User: The target is a peptidyl-prolyl cis-trans isomerase from a Marinimicrobia bacterium.

Target sequence: MNGELIIEDIIVGDGAEAENNSVITVNYTGWLRDGTKFDSSLNPGREPFRFTLGAGQVIKGWDEGVAGMKVGGKRKLTIPPIMGYGNRDMHVIPANATLVFEVELLVVE

Starting minibinder: MSFDDLLEAFEKLLNNDKIFEEFLKDEEERYQKWVEEGKISKKDAKEDIEMIRRKYDDAKKGEIPLETLASYLLMPKPAFENLIDKIESQ

Folding the sequences together gives this model.
Amino acid sequence: MNGELIIEDIIVGDGAEAENNSVITVNYTGWLRDGTKFDSSLNPGREPFRFTLGAGQVIKGWDEGVAGMKVGGKRKLTIPPIMGYGNRDMHVIPANATLVFEVELLVVE
Amino acid sequence: MSFDDLLEAFEKLLNNDKIFEEFLKDEEERYQKWVEEGKISKKDAKEDIEMIRRKYDDAKKGEIPLETLASYLLMPKPAFENLIDKIESQ
Repeated sequence: MNGELIIEDIIVGDGAEAENNSVITVNYTGWLRDGTKFDSSLNPGREPFRFTLGAGQVIKGWDEGVAGMKVGGKRKLTIPPIMGYGNRDMHVIPANATLVFEVELLVVE
Repeated sequence: MSFDDLLEAFEKLLNNDKIFEEFLKDEEERYQKWVEEGKISKKDAKEDIEMIRRKYDDAKKGEIPLETLASYLLMPKPAFENLIDKIESQ
């Protein structure tokens, strides 16, 4: 588990597919393995997150785990540290953390 | 650095535009490299940089909480790492 990206479709979307180099917009929530929520695009003052898939803008687990989603889809990603923030203490995310995300694909541009 | 230490560091960021401007210059260079590699269009790179500055400005004006700025920057991993490096080097 600690060395493997786990991808689980909660909802398989029926819209446009997210491919590498797509500009996409998602909602997401992220937790540590113990259930501590560390971030969500749904928090007050936040908005859906727009990025270029596969560019290296985000952690590797996202670039690999979101590819192939279709608009309207929702995935649970369990991301090992090597595909996340690694062994560096990023404060809200401790060193060597396994991350759990739920990601909902809203738009493919 | 603990979560409280991170928030304290972001307070220092809002009180010292030089740190943010140095950070943003590094990010502009990173985005330019991505454009040269064909990974991100020039238009999207410009929009991303403008959004980072807008979030910073909104936080300075008190229009969004400091926690929201920190949270927004968390997902662009290279940007977050760069900002932490700059803050920690003070």

All structures and binding changes discussed here are a model's predictions, not experimental observations.

Binder F3, in helix 1, rests against target V92. What does F3→W do?

Expert: Predicted affinity is essentially unchanged. Tryptophan lies against V92 as phenylalanine does, and its larger ring finds no additional partner in this model. The starting design remains the incumbent.

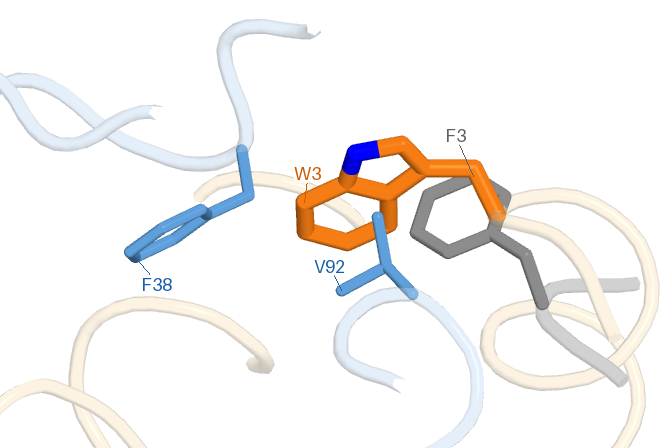
Close-up of F3→W near target F38 and V92, with the old side chain in gray, the new one in orange and target residues in blue. These views use one predicted model apiece and draw its polar contacts as dashes; only those that persist from model to model count as bonds in the text.

User: Binder K55, in helix 3, forms a salt bridge with target E47. How does K55→R fare?

Expert: It brings a large predicted loss and is dropped. The model cannot place this binder on the target with confidence, so there are no reliable new contacts to interpret. Arginine keeps the positive charge, and why it fares so poorly is unclear.

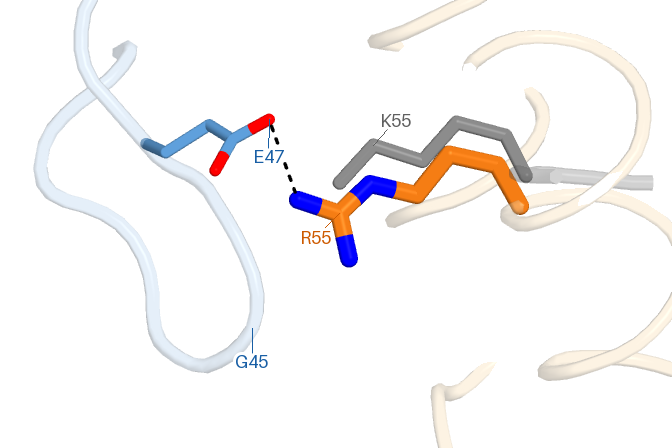
Close-up of K55→R with target G45 and E47.

User: Binder P76 sits in the loop between helices 4 and 5, against target F49. What about P76→Q?

Expert: This design is predicted to bind much more tightly and becomes the incumbent. Q76 still touches F49, but its neighbors rearrange. Binder M75 leaves F49 to pack against target I59 and form a backbone hydrogen bond with it, while binder E81 meets target Y85. Target Q57 loses its contact with binder I40 and its backbone bond to binder K77. Proline restricts backbone geometry, so removing it may let the loop settle more comfortably.

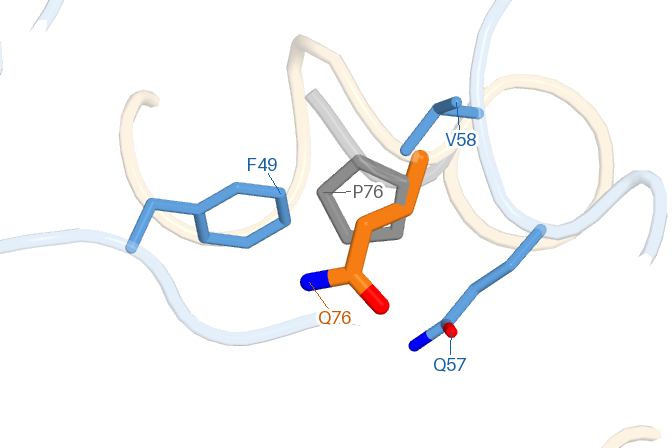
Close-up of P76→Q with target F49, Q57 and V58.

User: Binder I40, in the loop before helix 3, contacts target T52 and A55. What follows from I40→G?

Expert: Predicted affinity falls sharply, and I40 stays. Glycine has no lasting contact with the target. Binder W34 now packs against T52 and A55 but loses target G56, and binder K39 loses A55. The branched isoleucine probably both covers this patch and steadies the loop, jobs that a flexible residue without a side chain cannot do.

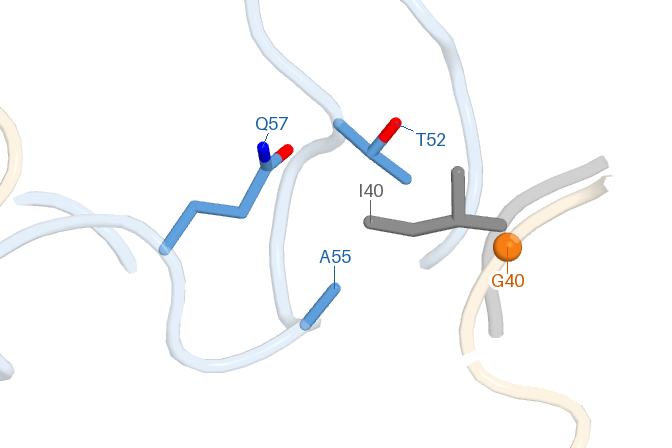
Close-up of I40→G with target T52, A55 and Q57.

User: Binder L74, in helix 4, nestles among target F38, D39, V92 and I93, and its backbone hydrogen-bonds to target Y85. How does L74→H compare?

Expert: The edit is computed to be unfavorable and is not kept. Histidine holds on to D39, V92 and the Y85 bond, and even adds a hydrogen bond to D39, but loses F38 and I93. That polar interaction apparently cannot repay the loss of leucine's fit against hydrophobic side chains.

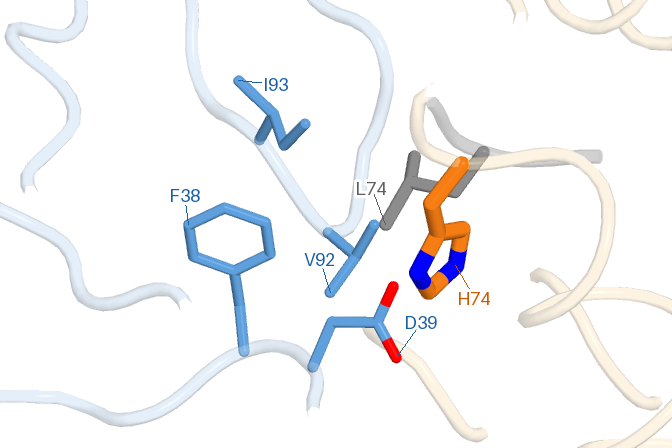
Close-up of L74→H with target F38, D39, V92 and I93.

User: In helix 5, binder F80 leans on target M90. What happens with F80→W?

Expert: Predicted binding stays about level, so the incumbent stands. Tryptophan keeps the M90 contact and hydrogen-bonds to that residue's backbone. Meanwhile binder L74 loses target I93, and binder M75 shifts from target I59 back to F49. The larger ring seems to fit, with gains and losses that may cancel.

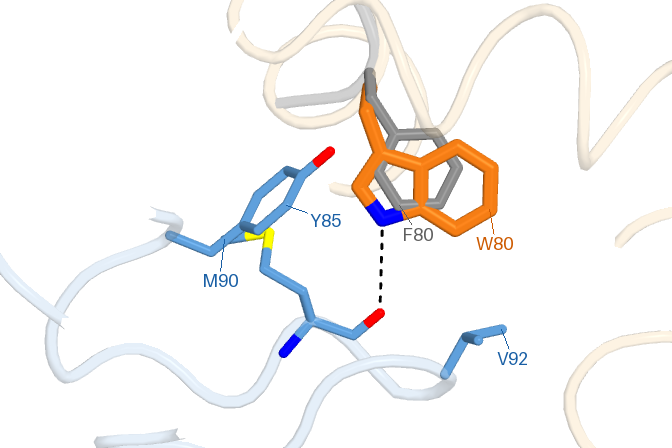
Close-up of F80→W with target Y85, M90 and V92.

User: Binder K77, also in helix 5, lies against target I59 and Y85 and hydrogen-bonds to the backbone of target G84. What is the result of K77→Y?

Expert: It is predicted to impair binding, and lysine is retained. Tyrosine still touches I59 and Y85, and its backbone bonds to target Q57, but the G84 bond disappears. Binder M75 also loses I59, and binder E81 loses Y85. A flexible chain with a positive tip probably reaches the G84 carbonyl in a way that a rigid ring cannot.

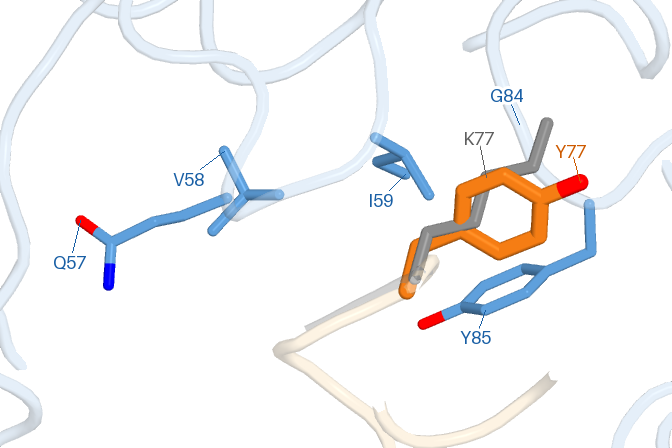
Close-up of K77→Y with target Q57, V58, I59, G84 and Y85.

User: The incumbent's Q76 touches target F49. What does Q76→R do?

Expert: There is no appreciable predicted change, so Q76 stays. Arginine keeps F49 and adds a hydrogen bond to the backbone of target R50, while binder M75 again trades target I59 for F49. Since that trade carries no evident net cost, the I59 contacts are unlikely to explain the earlier gain alone. Freedom from proline is a plausible advantage shared by glutamine and arginine.

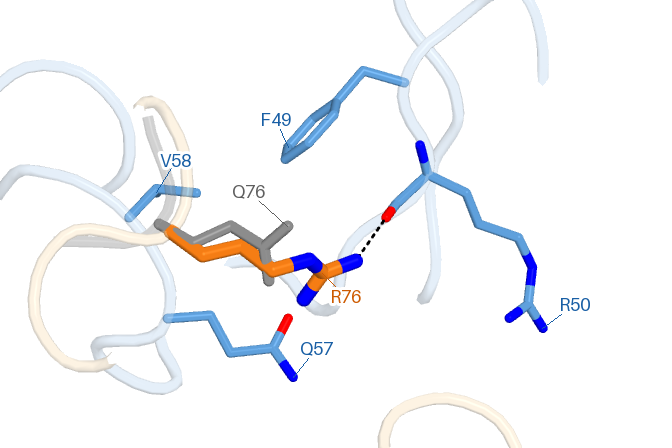
Close-up of Q76→R with target F49, R50, Q57 and V58.

User: Binder Y31, in helix 2, hydrogen-bonds to target Q57. How about Y31→V?

Expert: This design is predicted to bind more weakly and is set aside. Valine makes no consistent target contact, and binder I40 loses target A55. Short and without a hydroxyl, valine cannot replace the bond to Q57, and the missing ring may also leave nearby binder residues less well supported.

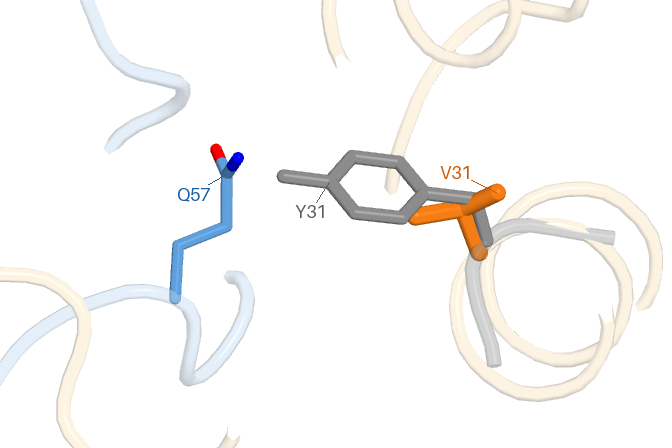
Close-up of Y31→V with target Q57.

User: Back at binder F80, which packs against target M90, what comes of F80→L?

Expert: Predicted affinity holds roughly steady, and the incumbent is unchanged. Leucine touches both M90 and target Y85, while binder E81 loses Y85. With phenylalanine, tryptophan and leucine performing alike, this spot seems to accept hydrophobic bulk without requiring an aromatic ring.

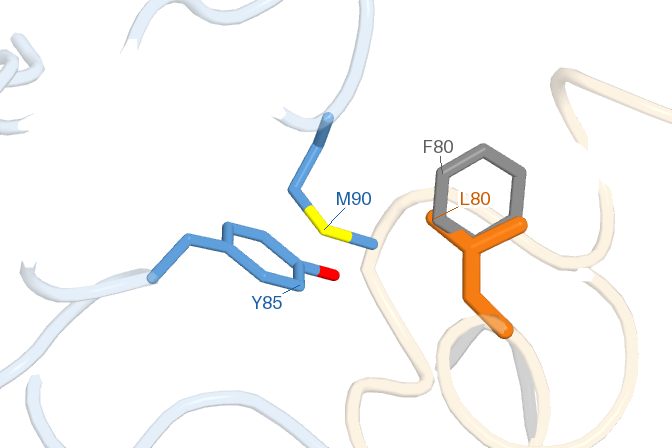
Close-up of F80→L with target Y85 and M90.

User: Binder K77 contacts target I59, Y85 and the G84 backbone. What about K77→R?

Expert: The edit is computed to be about neutral and is not adopted. Arginine preserves all those interactions, although binder M75 stops packing on I59 and binder E88 loses its salt bridge to target R88. Set beside the tyrosine result, this supports a preference for a long, positive side chain that can bond to G84.

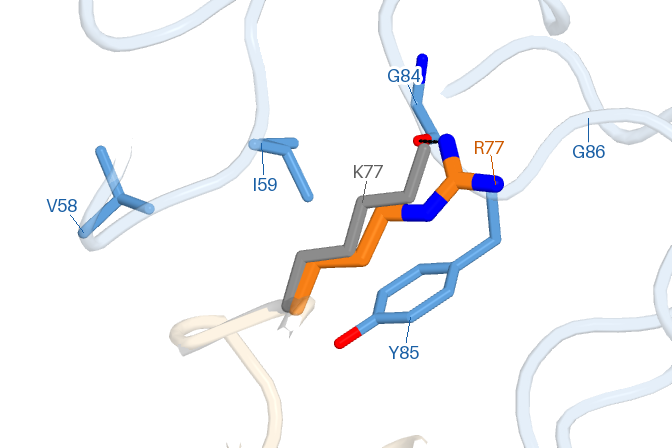
Close-up of K77→R with target V58, I59, G84, Y85 and G86.

User: Binder Y72, in helix 4, rests on target F49. How does Y72→F turn out?

Expert: Neither a gain nor a loss is predicted, so tyrosine remains. Phenylalanine only grazes target R46 and F49, and binder M75 moves from target I59 to F49. The tyrosine hydroxyl appears dispensable, as does close contact between this ring and F49.

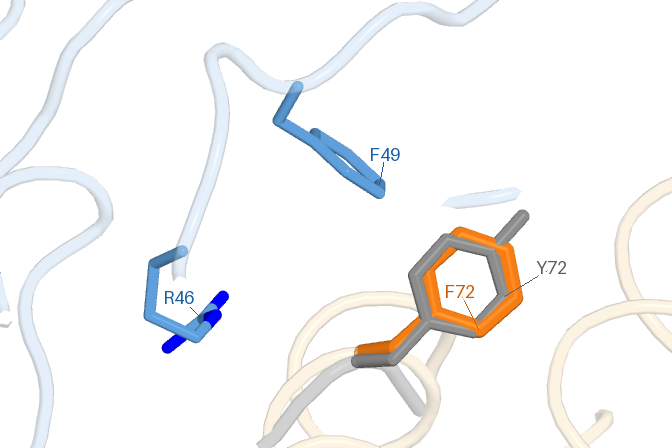
Close-up of Y72→F with target R46 and F49.

User: Binder K39, in the loop after helix 2, touches target A55. What does K39→N do?

Expert: Predicted binding is much the same, and the incumbent stays. Asparagine also touches A55, with no changes elsewhere in the contacts. Lysine's length and charge seem to matter little beside this small, uncharged target residue.

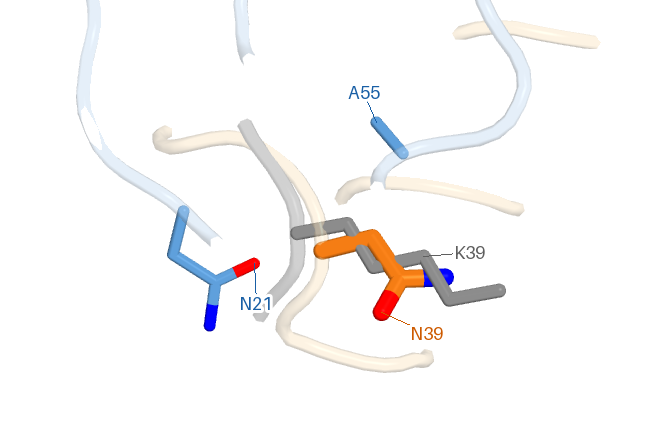
Close-up of K39→N with target N21 and A55.

User: Binder F3 still lies against target V92. What does F3→W do now that the incumbent carries Q76?

Expert: This time there is a predicted gain, and the design with both W3 and Q76 becomes the incumbent. Tryptophan keeps V92 and hydrogen-bonds to the backbone of target F38, presumably through the ring NH that phenylalanine lacks. That bond is absent when the same edit is made in the starting design. Q76 may shift the binder enough to allow it, though variation between predictions could also contribute.

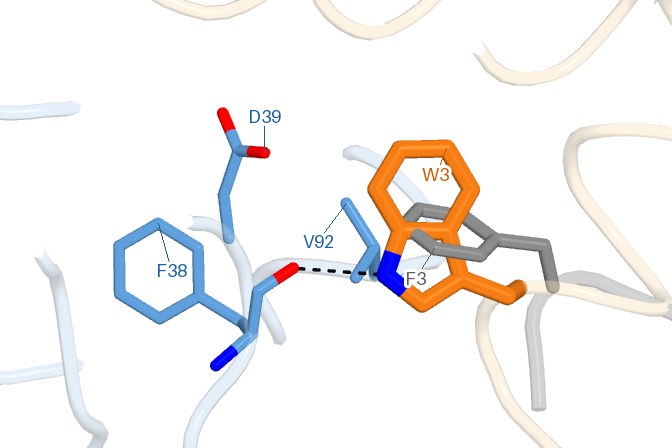
Close-up of F3→W with target F38, D39 and V92.

User: Binder L74 still packs among target F38, D39, V92 and I93, with its backbone bonded to target Y85. What about L74→Q?

Expert: Predicted affinity falls, so leucine stays. Glutamine retains only the backbone bond to Y85, and binder S71 stops packing against target R46. As with histidine, a more polar side chain gives up hydrophobic contacts, which suggests that this pocket favors a nonpolar occupant.

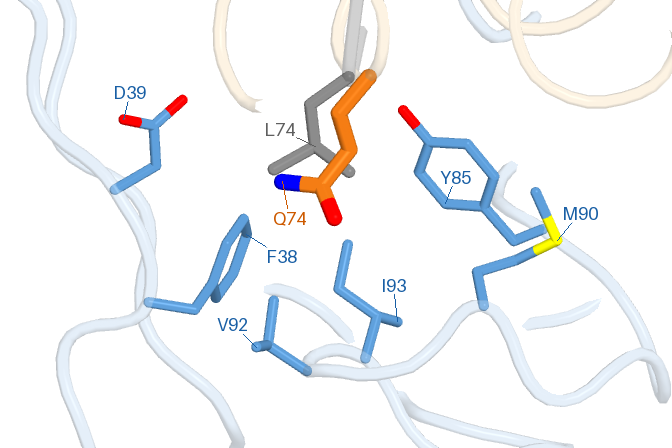
Close-up of L74→Q with target F38, D39, Y85, M90, V92 and I93.

User: Binder T68, in helix 4, only brushes target G45 and R46. How does T68→K fare?

Expert: It makes little difference to predicted binding and is not carried forward. Lysine lies against G45, while binder D48 loses its salt bridge to target R50. The position seems peripheral enough to accept a longer, charged side chain without benefiting from it.

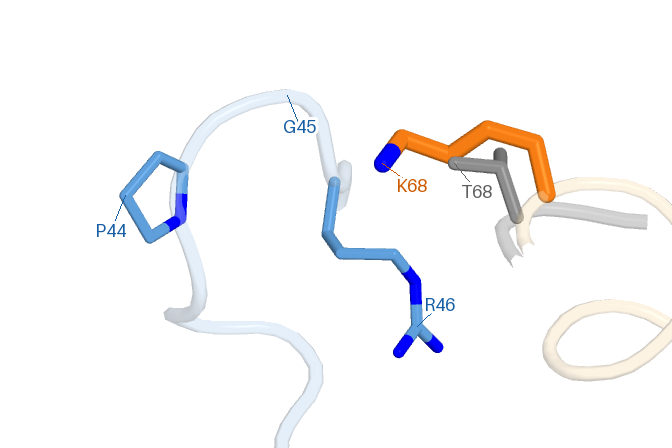
Close-up of T68→K with target P44, G45 and R46.

User: Returning to binder Y72, which sits against target F49, what happens with Y72→E?

Expert: The result is a predicted loss, and Y72 is kept. Glutamate gives up F49 and places its negative charge near target E47. Binder S71 also stops packing on target R46, and binder L74 on target D39. Because phenylalanine is tolerated with only a light touch on F49, charge repulsion is a likely cause, perhaps along with the loss of ring bulk.

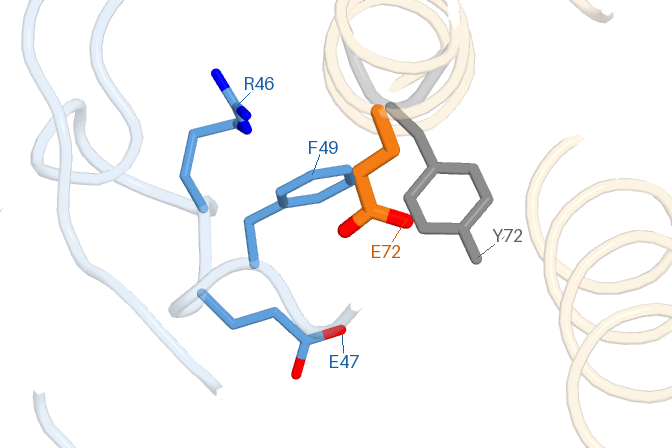
Close-up of Y72→E with target R46, E47 and F49.

User: Binder D5, in helix 1, makes only glancing contact with target H91. What does D5→E do?

Expert: Predicted affinity hardly moves, so the incumbent stands. Glutamate skims H91 just as aspartate does. Lengthening the side chain while keeping its charge appears to offer nothing at this edge of the interface.

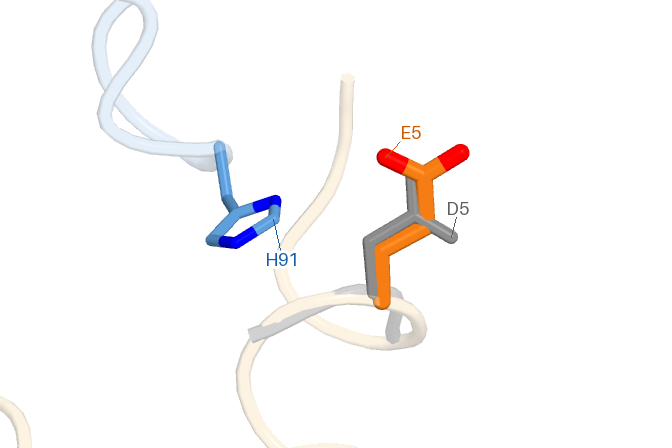
Close-up of D5→E with target H91.

User: Which design is best overall, and what does this target want from a binder?

Expert: The best carries P76→Q and F3→W. It is predicted to bind much more tightly than the starting design, with a confidently modelled interface.

Final minibinder: MSWDDLLEAFEKLLNNDKIFEEFLKDEEERYQKWVEEGKISKKDAKEDIEMIRRKYDDAKKGEIPLETLASYLLMQKPAFENLIDKIESQ

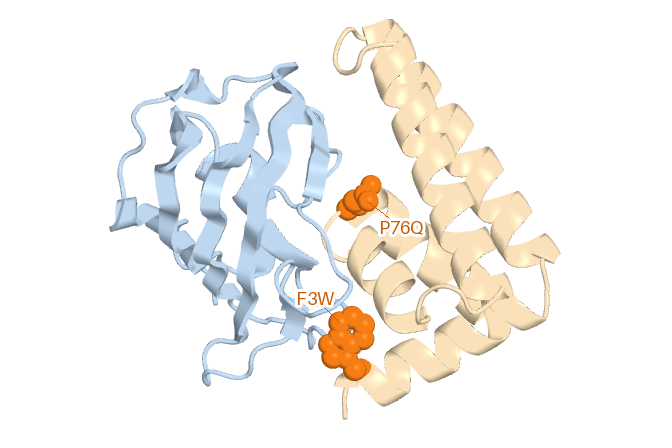
The whole final complex, with the target in pale blue, the binder in pale orange and the side chains that differ from the start as orange spheres.

The predictions favor hydrophobic anchors: leucine at binder 74 among target F38, V92 and I93, and isoleucine at binder 40 against target T52 and A55. Binder M75, against target Y28, I59, W62 and F101, also looks central, although it is never edited. At binder 76, glutamine or arginine is favored over proline.

The favored polar contacts are precisely placed. Binder Y31 bonds to target Q57, lysine or arginine at binder 77 reaches the target G84 backbone, and, with Q76 present, binder W3 reaches the target F38 backbone. Binder K55 pairs with target E47, and binder D44, E47 and D48 pair with target R50, though those acids are untested. Binder 72 accepts tyrosine or phenylalanine, binder 80 accepts aromatic or aliphatic bulk, and binder 5, 39 and 68 tolerate the substitutions tried.

In the binder, the predictions argue against polar residues at 74, glycine at 40, valine at 31, tyrosine at 77, a negative charge at 72 and even the conservative switch to arginine at 55. They favor preserving the hydrophobic packing and adding hydrogen bonds only where that packing survives.